# Tracing side-chain changes in a minibinder against a Streptomyces DUF2690 protein

The target was a DUF2690 domain-containing protein from Streptomyces, possibly a single domain of it.

Target sequence: MATGLLAGMLIGAPASQGEPLTRGSLTKCSGFECRNKDSQRMECHIGVWTAAAAKVDGVHLELRYSPRCGAAWARITEGQVGDTARVEGPHNHSAARSITYDRDTYSPMVEAPYPAAARACVVLKDGGKEVCTPQGGASPLPAAVTDESKP

Starting binder sequence: QGYDGEVEMPNMTLEQWKEFIESVIDQFIRSGMSKADILKFVRAFDREAKKHLSREDYREYKRESDRVLRENLGV

The two are predicted to dock like this:
Amino acid sequence: MATGLLAGMLIGAPASQGEPLTRGSLTKCSGFECRNKDSQRMECHIGVWTAAAAKVDGVHLELRYSPRCGAAWARITEGQVGDTARVEGPHNHSAARSITYDRDTYSPMVEAPYPAAARACVVLKDGGKEVCTPQGGASPLPAAVTDESKP
Amino acid sequence: QGYDGEVEMPNMTLEQWKEFIESVIDQFIRSGMSKADILKFVRAFDREAKKHLSREDYREYKRESDRVLRENLGV
Repeated sequence: MATGLLAGMLIGAPASQGEPLTRGSLTKCSGFECRNKDSQRMECHIGVWTAAAAKVDGVHLELRYSPRCGAAWARITEGQVGDTARVEGPHNHSAARSITYDRDTYSPMVEAPYPAAARACVVLKDGGKEVCTPQGGASPLPAAVTDESKP
Repeated sequence: QGYDGEVEMPNMTLEQWKEFIESVIDQFIRSGMSKADILKFVRAFDREAKKHLSREDYREYKRESDRVLRENLGV
């Protein structure tokens, strides 16, 4: 009976937990650590900009980008219950959230550290249209100094 | 729906600007951005801060922005 204890304790662990080198990071998440996390809870929503935008049937869709977190998410406004905000990022990662009340929502984040790009999509309720922004992300210039963020 | 609103650059307080610029420079370094590109971004951020902060607050922000660049990039 003495040998059974050792066999259960040393199952091979994943070699790494991703990329963080220290926990002295200045943000609550950075890049891949932000995947599927809420931008407000992670404090990524401070100093954000619209990296790309689209409009469909009155619904406004924005790709929101956080340079301090290296992450992006989709924001929709003037929508209806059942409309879905979705963001697509590198490595085939995506995240989505549907409007369940009010006329707006935002998706969880995907990673988009410089120079990675992401794009936002809206899927209209009841099997409706899907429309996506162009790709956007970190650029050498903030969206406020380029015309790429203008609707 | 559960969206408290983002803090866009025109609405950031001085302390948010200081935290923002330090964390952004750190993120850019971690992502492998060149020194030249980091400086270009920071200059653009400094211009935005100048538009939205009082003269006194901008001076404090700029001291912090310059300190972070010096300490992390040697400029």

All structures and binding effects were computed with a model, not measured.

## 1. Q1W/Q16W

Introducing Q1W/Q16W into the starting design, the first parent, made computed binding go down sharply. Binder Q1 had hydrogen-bonded to the target backbone at S98, T100 and Y101, while Q16 in helix 1 had rested against target I46. The candidate could not be placed reliably, so the effect of each bulky tryptophan remained unknown.

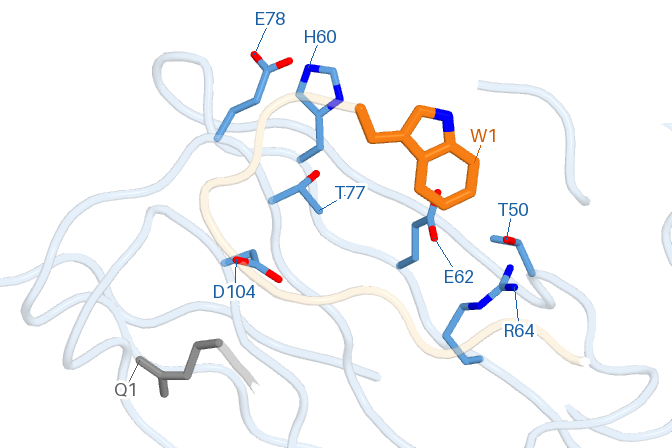
Q1W overlaid on the parent's pose near target E62, R64 and D104, with the old side chain gray, the new one orange and target residues blue. These views use one predicted model apiece and draw its polar contacts as dashes; some don't hold up in repeat predictions, and the text doesn't count them.

## 2. V7I/E8P

With V7I/E8P in the binder's N-terminal loop, the modelled interface improved. I7 kept the backbone hydrogen bonds to target H45 and G47, and its longer side chain reached H45 as well as I46. P8 gave up a salt bridge to target R64 and only grazed the surface. Extra packing or a loop stiffened by proline may have outweighed that loss. This candidate became the parent.

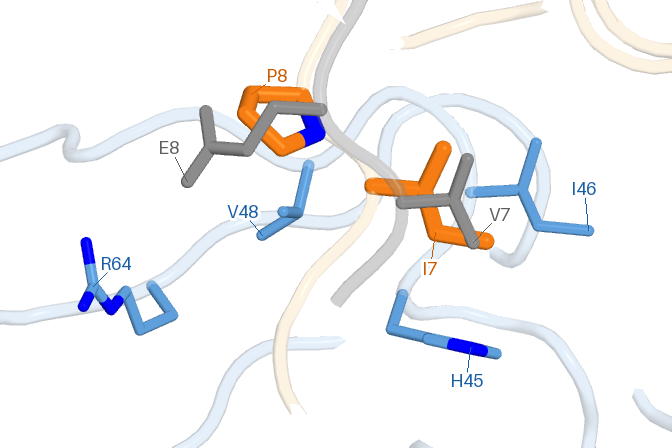
V7I/E8P beside target H45, I46, V48 and R64.

## 3. Q1Y/D26T/F41I/A44Q

The Q1Y/D26T/F41I/A44Q candidate ranked far worse than the parent. Y1 lost the glutamine's polar network, and T26 in helix 1 let go of target L26. In helix 2, I41 lay against target W49 and L141, and Q44 hydrogen-bonded to the backbone of target V145. The whole binder shifted, so no single substitution could be blamed.

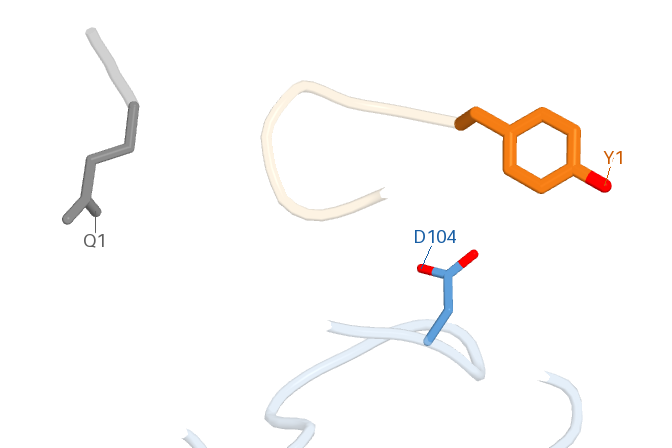
Q1Y near target D104, with the parent overlaid on the new pose.

## 4. D4G/F41H

D4G/F41H gave a much poorer predicted binder. Loop position 4 lost its backbone hydrogen bond to target Q40, and binder G2 and Y3 also left Q40 as the pose moved. H41 stayed against target L141 and bonded to the backbone of target A138. Glycine may have made the loop too flexible, though it was not tested alone.

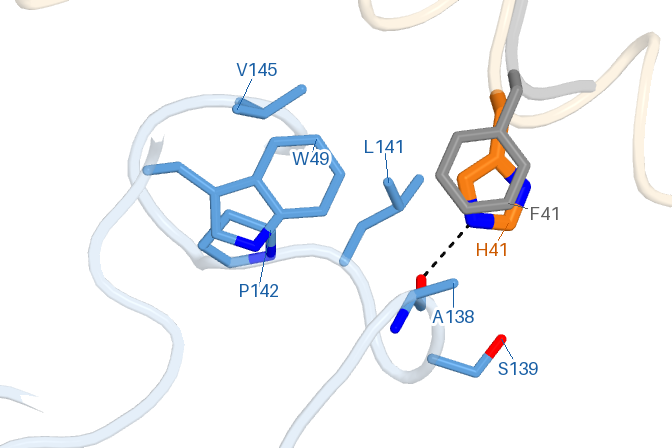
F41H among target W49, A138, S139 and L141.

## 5. Y3H/P8L/Q27S/R30D

Computed binding went down with Y3H/P8L/Q27S/R30D. H3 only brushed the target residues that tyrosine had covered, Q40, R75 and Y106, although L8 settled against target V48. In helix 1, the short S27 bonded to the backbone of target P67 but no longer reached S30, C69 or G70, and D30 lost target R23 and S25. Reduced coverage in either region could have contributed.

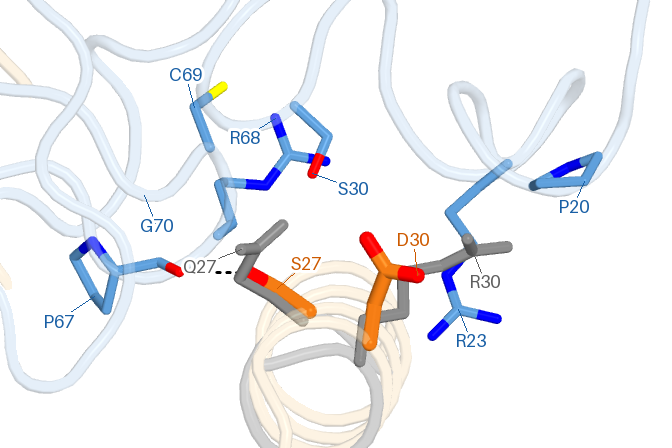
Q27S/R30D with target R23, S30 and P67 through G70.

## 6. E6Q/Q27E/F41R/E48T

E6Q/Q27E/F41R/E48T was expected to reduce affinity greatly. Neutral Q6 replaced a salt bridge to target R64 with a hydrogen bond and lost contact with target V48. E27 kept the glutamine's partners, R41 bonded to target A138 and S139, and T48 withdrew from target T146. Removing the charge facing R64 was one plausible cause, but every substitution here altered charge.

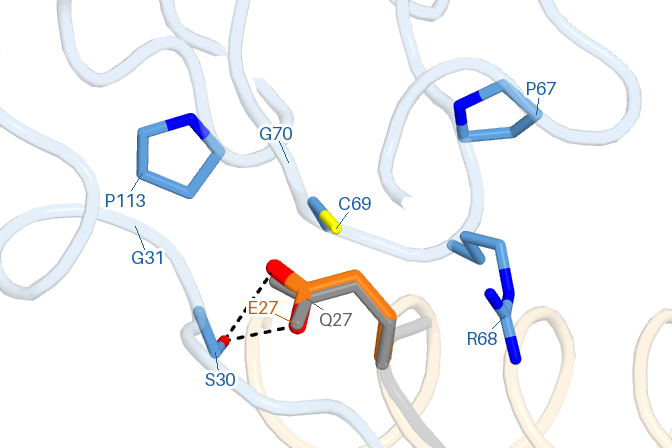
Q27E beside target S30, R68, C69 and G70.

## 7. V24W/A44D

The modelled interface deteriorated severely with V24W/A44D. V24 in helix 1 had fitted against target P67 and R68, whereas W24 met target W49, Y65, P67 and Y114 in a different binding arrangement. D44 made no lasting contact. The large indole ring probably could not fit where valine had sat.

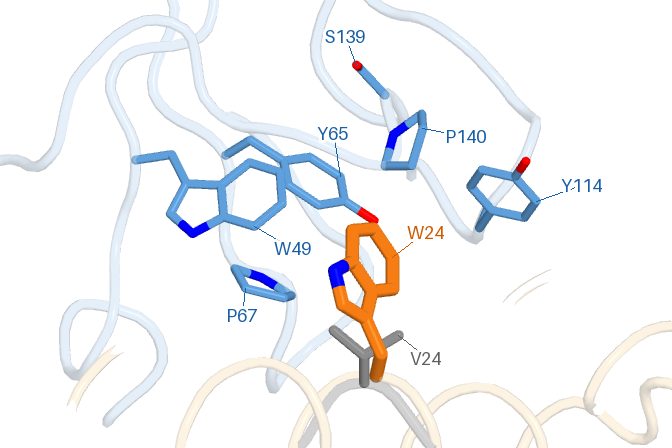
V24W near target W49, Y65, P67 and Y114, with the parent overlaid on the new pose.

## 8. E6D/P10K/V24T/F41H

E6D/P10K/V24T/F41H produced a better predicted binder. The shorter D6 kept the salt bridge to target R64, and binder D4 now paired with that arginine too. T24, similar in size to valine, preserved packing against target P67 and R68, while K10 had no persistent partner.

H41 retained contact with target L141 and added a hydrogen bond to the backbone of target A138, which a phenylalanine side chain cannot make. Since F41H had also appeared in candidate 4, that bond alone did not guarantee a gain. All four substitutions were carried forward in the new parent.

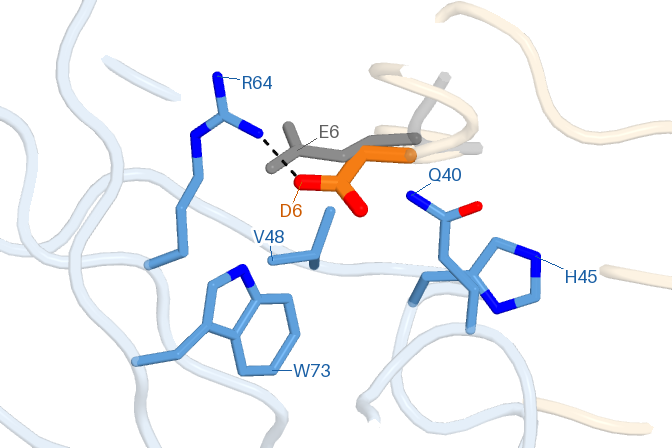
E6D with target V48, R64 and W73.

## 9. F45R/E48A

F45R/E48A, both in helix 2, ranked far worse. Binder F45 had leaned on target W49, but R45 contacted target Y114 instead, and the binder docked differently. Position 48 had no stable partner before or after, which suggested that replacing the hydrophobic ring with a charge was the more damaging change.

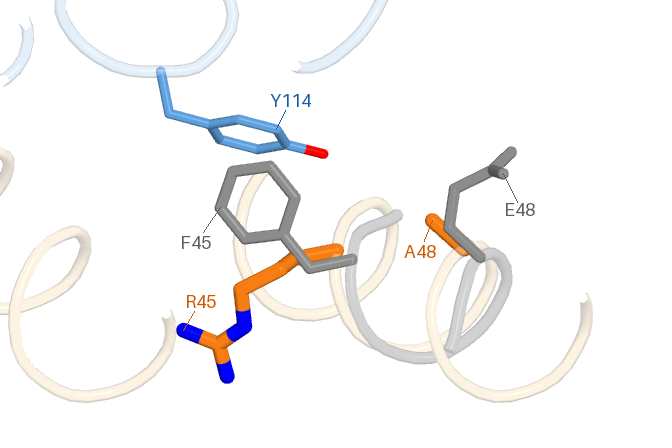
F45R/E48A and target Y114, with the parent overlaid on the new pose.

## 10. E22D/A44S

Computed binding was essentially unchanged by E22D/A44S, and the parent was kept. D22 in helix 1 still lay against target L26, and S44 skimmed target L141 as alanine had. The salt bridge between binder K51 and target D147 disappeared without evident cost, suggesting that it contributed little.

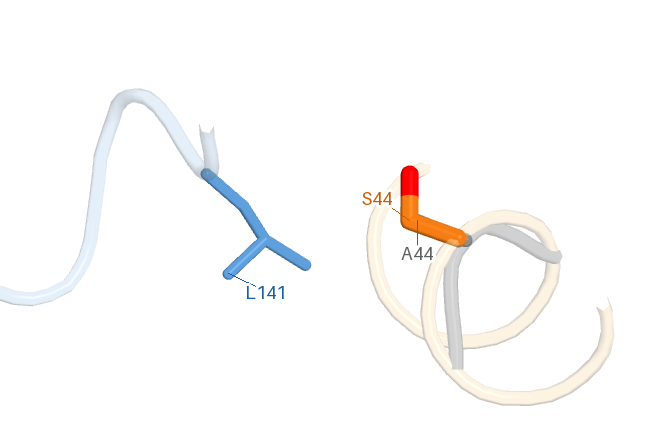
A44S beside target L141.

## 11. D4N/G5P/I7W/M9I

The loop substitutions D4N/G5P/I7W/M9I were expected to reduce affinity. N4 exchanged salt bridges to target R64 and R75 for contact with target Y106, and P5 met target Q40. W7 lost the backbone bond to target H45 and the packing against I46, while I9 no longer reached target W49. A poorer fit along this stretch seemed a reasonable explanation.

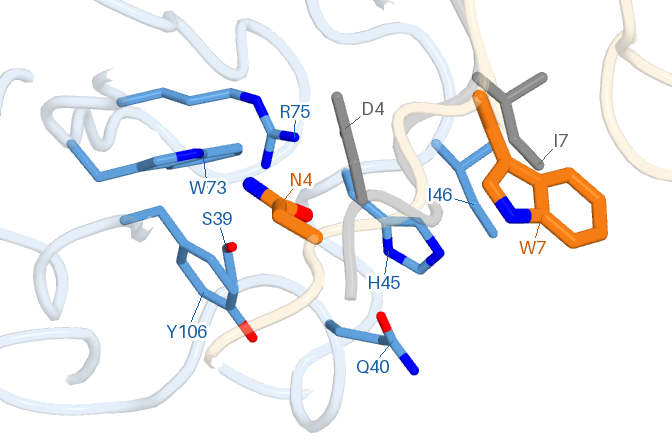
I7W and D4N near target H45, I46, R75 and Y106.

## 12. D4N/I7Y/S31N/D57E

With D4N/I7Y/S31N/D57E, the candidate ranked worse. N4 again lacked the salt bridges, and Y7 kept its packing but lost the backbone bond to target H45. N31 stayed against target Y114, and E57 in helix 3 did not engage the target. As with tryptophan, an aromatic ring at position 7 may have disturbed backbone pairing, although D4N accompanied both.

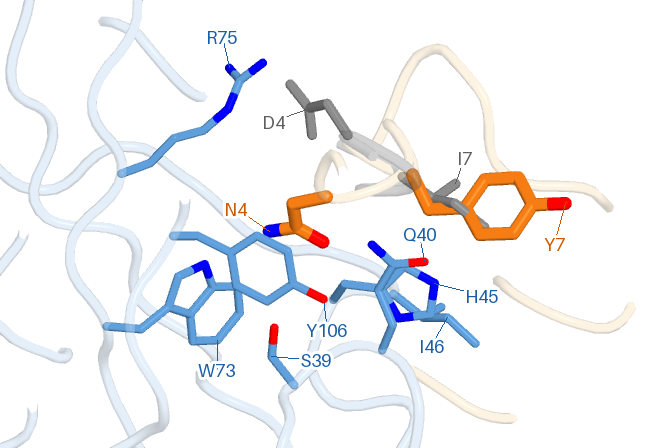
I7Y and D4N near target Q40, H45, I46 and R75.

## 13. Q1M/D4E/K10H/H41I

Q1M/D4E/K10H/H41I sent computed binding steeply down. M1 lost the glutamine's contacts, and I41 touched target L141 but could not hydrogen-bond to target A138. E4 preserved the salt bridges to target R64 and R75, and H10 stayed unengaged. The hydrophobic replacements at positions 1 and 41 were the likelier causes, but their effects could not be separated.

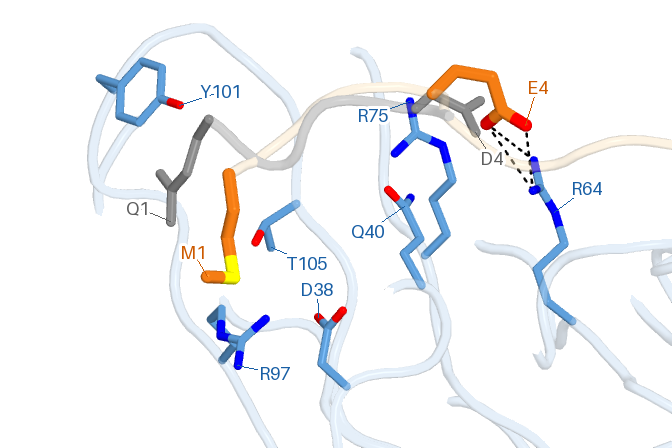
Q1M/D4E among target R64, R75, Y101 and T105.

## 14. I7Y/T24Q

I7Y/T24Q made a far poorer predicted binder. Both substitutions enlarged compact, branched residues, one facing target H45 and I46, the other target P67 and R68. Crowding was plausible, but no dependable arrangement emerged in which to inspect new contacts.

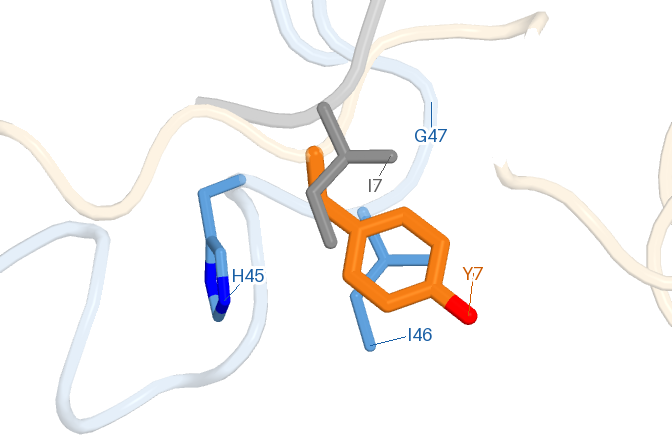
I7Y beside target H45, I46 and G47.

## 15. Q1N/R30S

The Q1N/R30S candidate ranked about level with the parent and was not adopted. N1 held none of the glutamine's contacts, and binder S30 lost the arginine's hold on target R23, G24 and S25. The contacts did not explain why this cost so little. It cautioned against attributing earlier declines simply to losing the Q1 network.

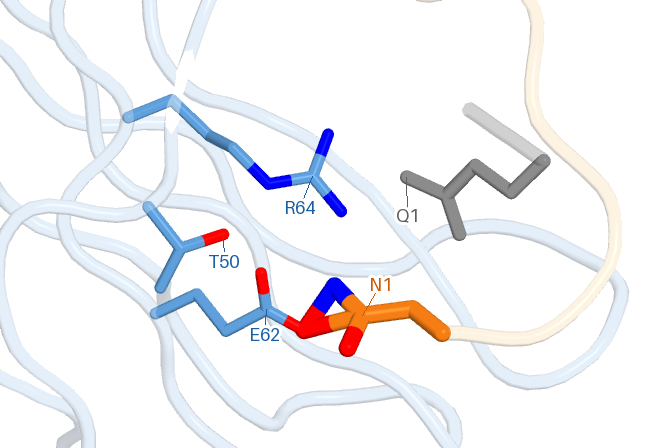
Q1N near target T50, E62 and R64, with the parent overlaid on the new pose.

## 16. S23A/F28H

After S23A/F28H in helix 1, the modelled interface deteriorated. A23 still touched target R68 but lacked the hydroxyl that had bonded to it, and binder E19 lost its salt bridge to the same arginine. H28 gave up packing against target P67 and A138. Either the polar or the hydrophobic loss could have been responsible.

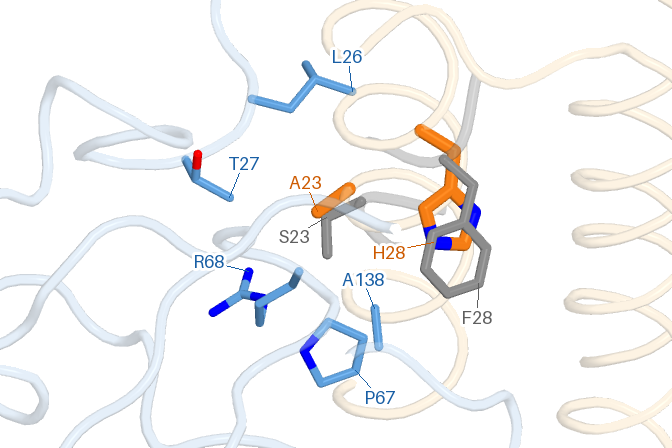
S23A/F28H with target P67, R68 and A138.

## 17. Y3L/Q16V/F20T/T24V

Y3L/Q16V/F20T/T24V was expected to reduce affinity substantially. L3 lost the backbone bond to target Q40, while V16 remained against target I46. T20 touched target P67 and R68 instead of spanning G47 and P67, V24 kept only P67, and the binder shifted. Valine had served at position 24 in earlier parents, making removal of the F20 ring a stronger, though unproven, suspect.

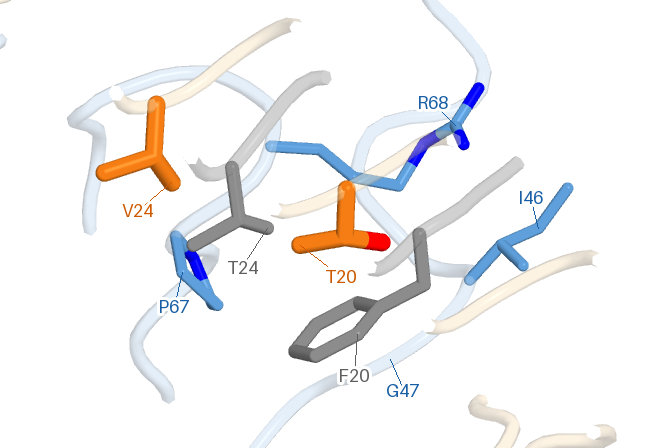
F20T/T24V beside target I46, G47, P67 and R68.

## 18. Q1L/G2E/I7D/M12F

Q1L/G2E/I7D/M12F ranked far below the parent. Binder I7 and M12 had both covered target I46, Q1 had made its polar network, and the G2 backbone had bonded to target R75. Placing charged aspartate against a hydrophobic patch may have been costly, but the candidate's position was too uncertain to confirm this.

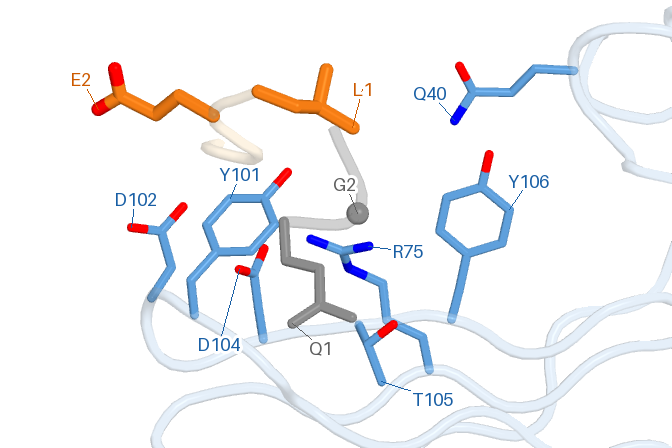
Q1L/G2E overlaid on the parent's pose near target R75, Y101, D104 and T105.

## 19. D4S/R30E

D4S/R30E left computed binding about the same, so the parent stayed. S4 lost the salt bridges to target R64 and R75, and E30 detached from target R23 through S25. Neither set of contacts appeared essential, which pointed toward the accompanying substitutions, rather than lost charge at position 4, in candidates 11 and 12.

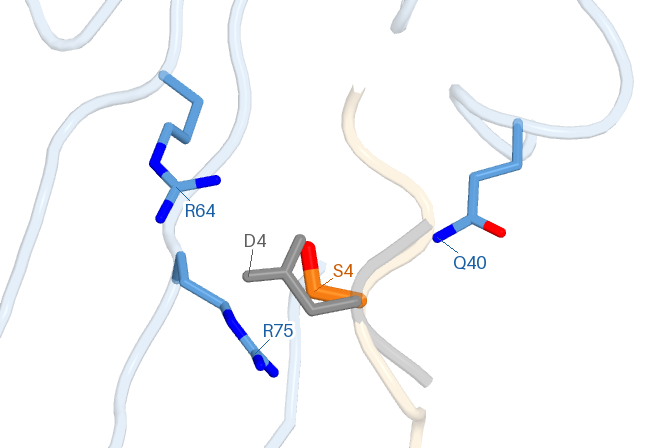
D4S near target Q40, R64 and R75.

## The resulting design and what the target wants

Candidate 8 was the best overall. It carried E6D/V7I/E8P/P10K/V24T/F41H and ranked far better than the starting design, with a confidently predicted interface.

Final binder sequence: QGYDGDIPMKNMTLEQWKEFIESTIDQFIRSGMSKADILKHVRAFDREAKKHLSREDYREYKRESDRVLRENLGV

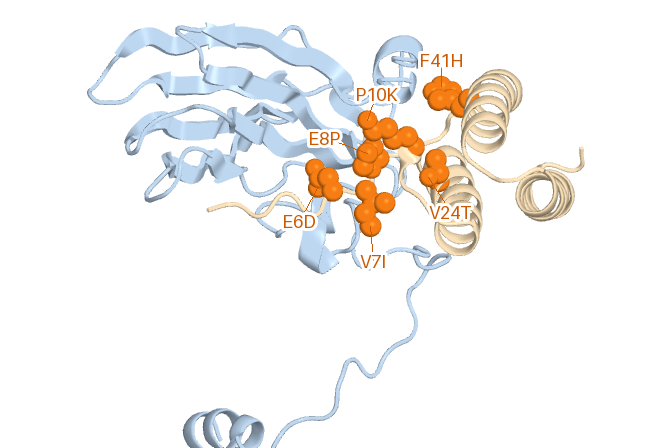
The final complex, with the target pale blue, the binder pale orange and side chains that differ from the start as orange spheres.

Every candidate combined substitutions, so individual preferences remained inferences. In the binder's N-terminal loop, the predictions favored an acid at position 6 facing target R64, isoleucine at 7 with its backbone paired to target H45 and G47, and proline at 8. Methionines at 9 and 12 covered target W49 and I46.

In helix 1, they favored a close fit around target P67 through G70: phenylalanines at binder positions 20 and 28, a hydroxyl at 23, a small branched residue at 24 and a long polar one at 27. In helix 2, they favored a ring at 41 against target L141, with histidine also bonding to A138, and phenylalanine at 45 against target W49.

The predictions argued against bulk at binder position 24, aromatic or charged residues at 7, glycine at 4, arginine at 45, and hydrophobic or aromatic residues at 1. By contrast, the polar contacts of binder Q1, D4, R30 and K51 could be lost with little change in computed binding, so a residue with many contacts was not necessarily one the interface depended on.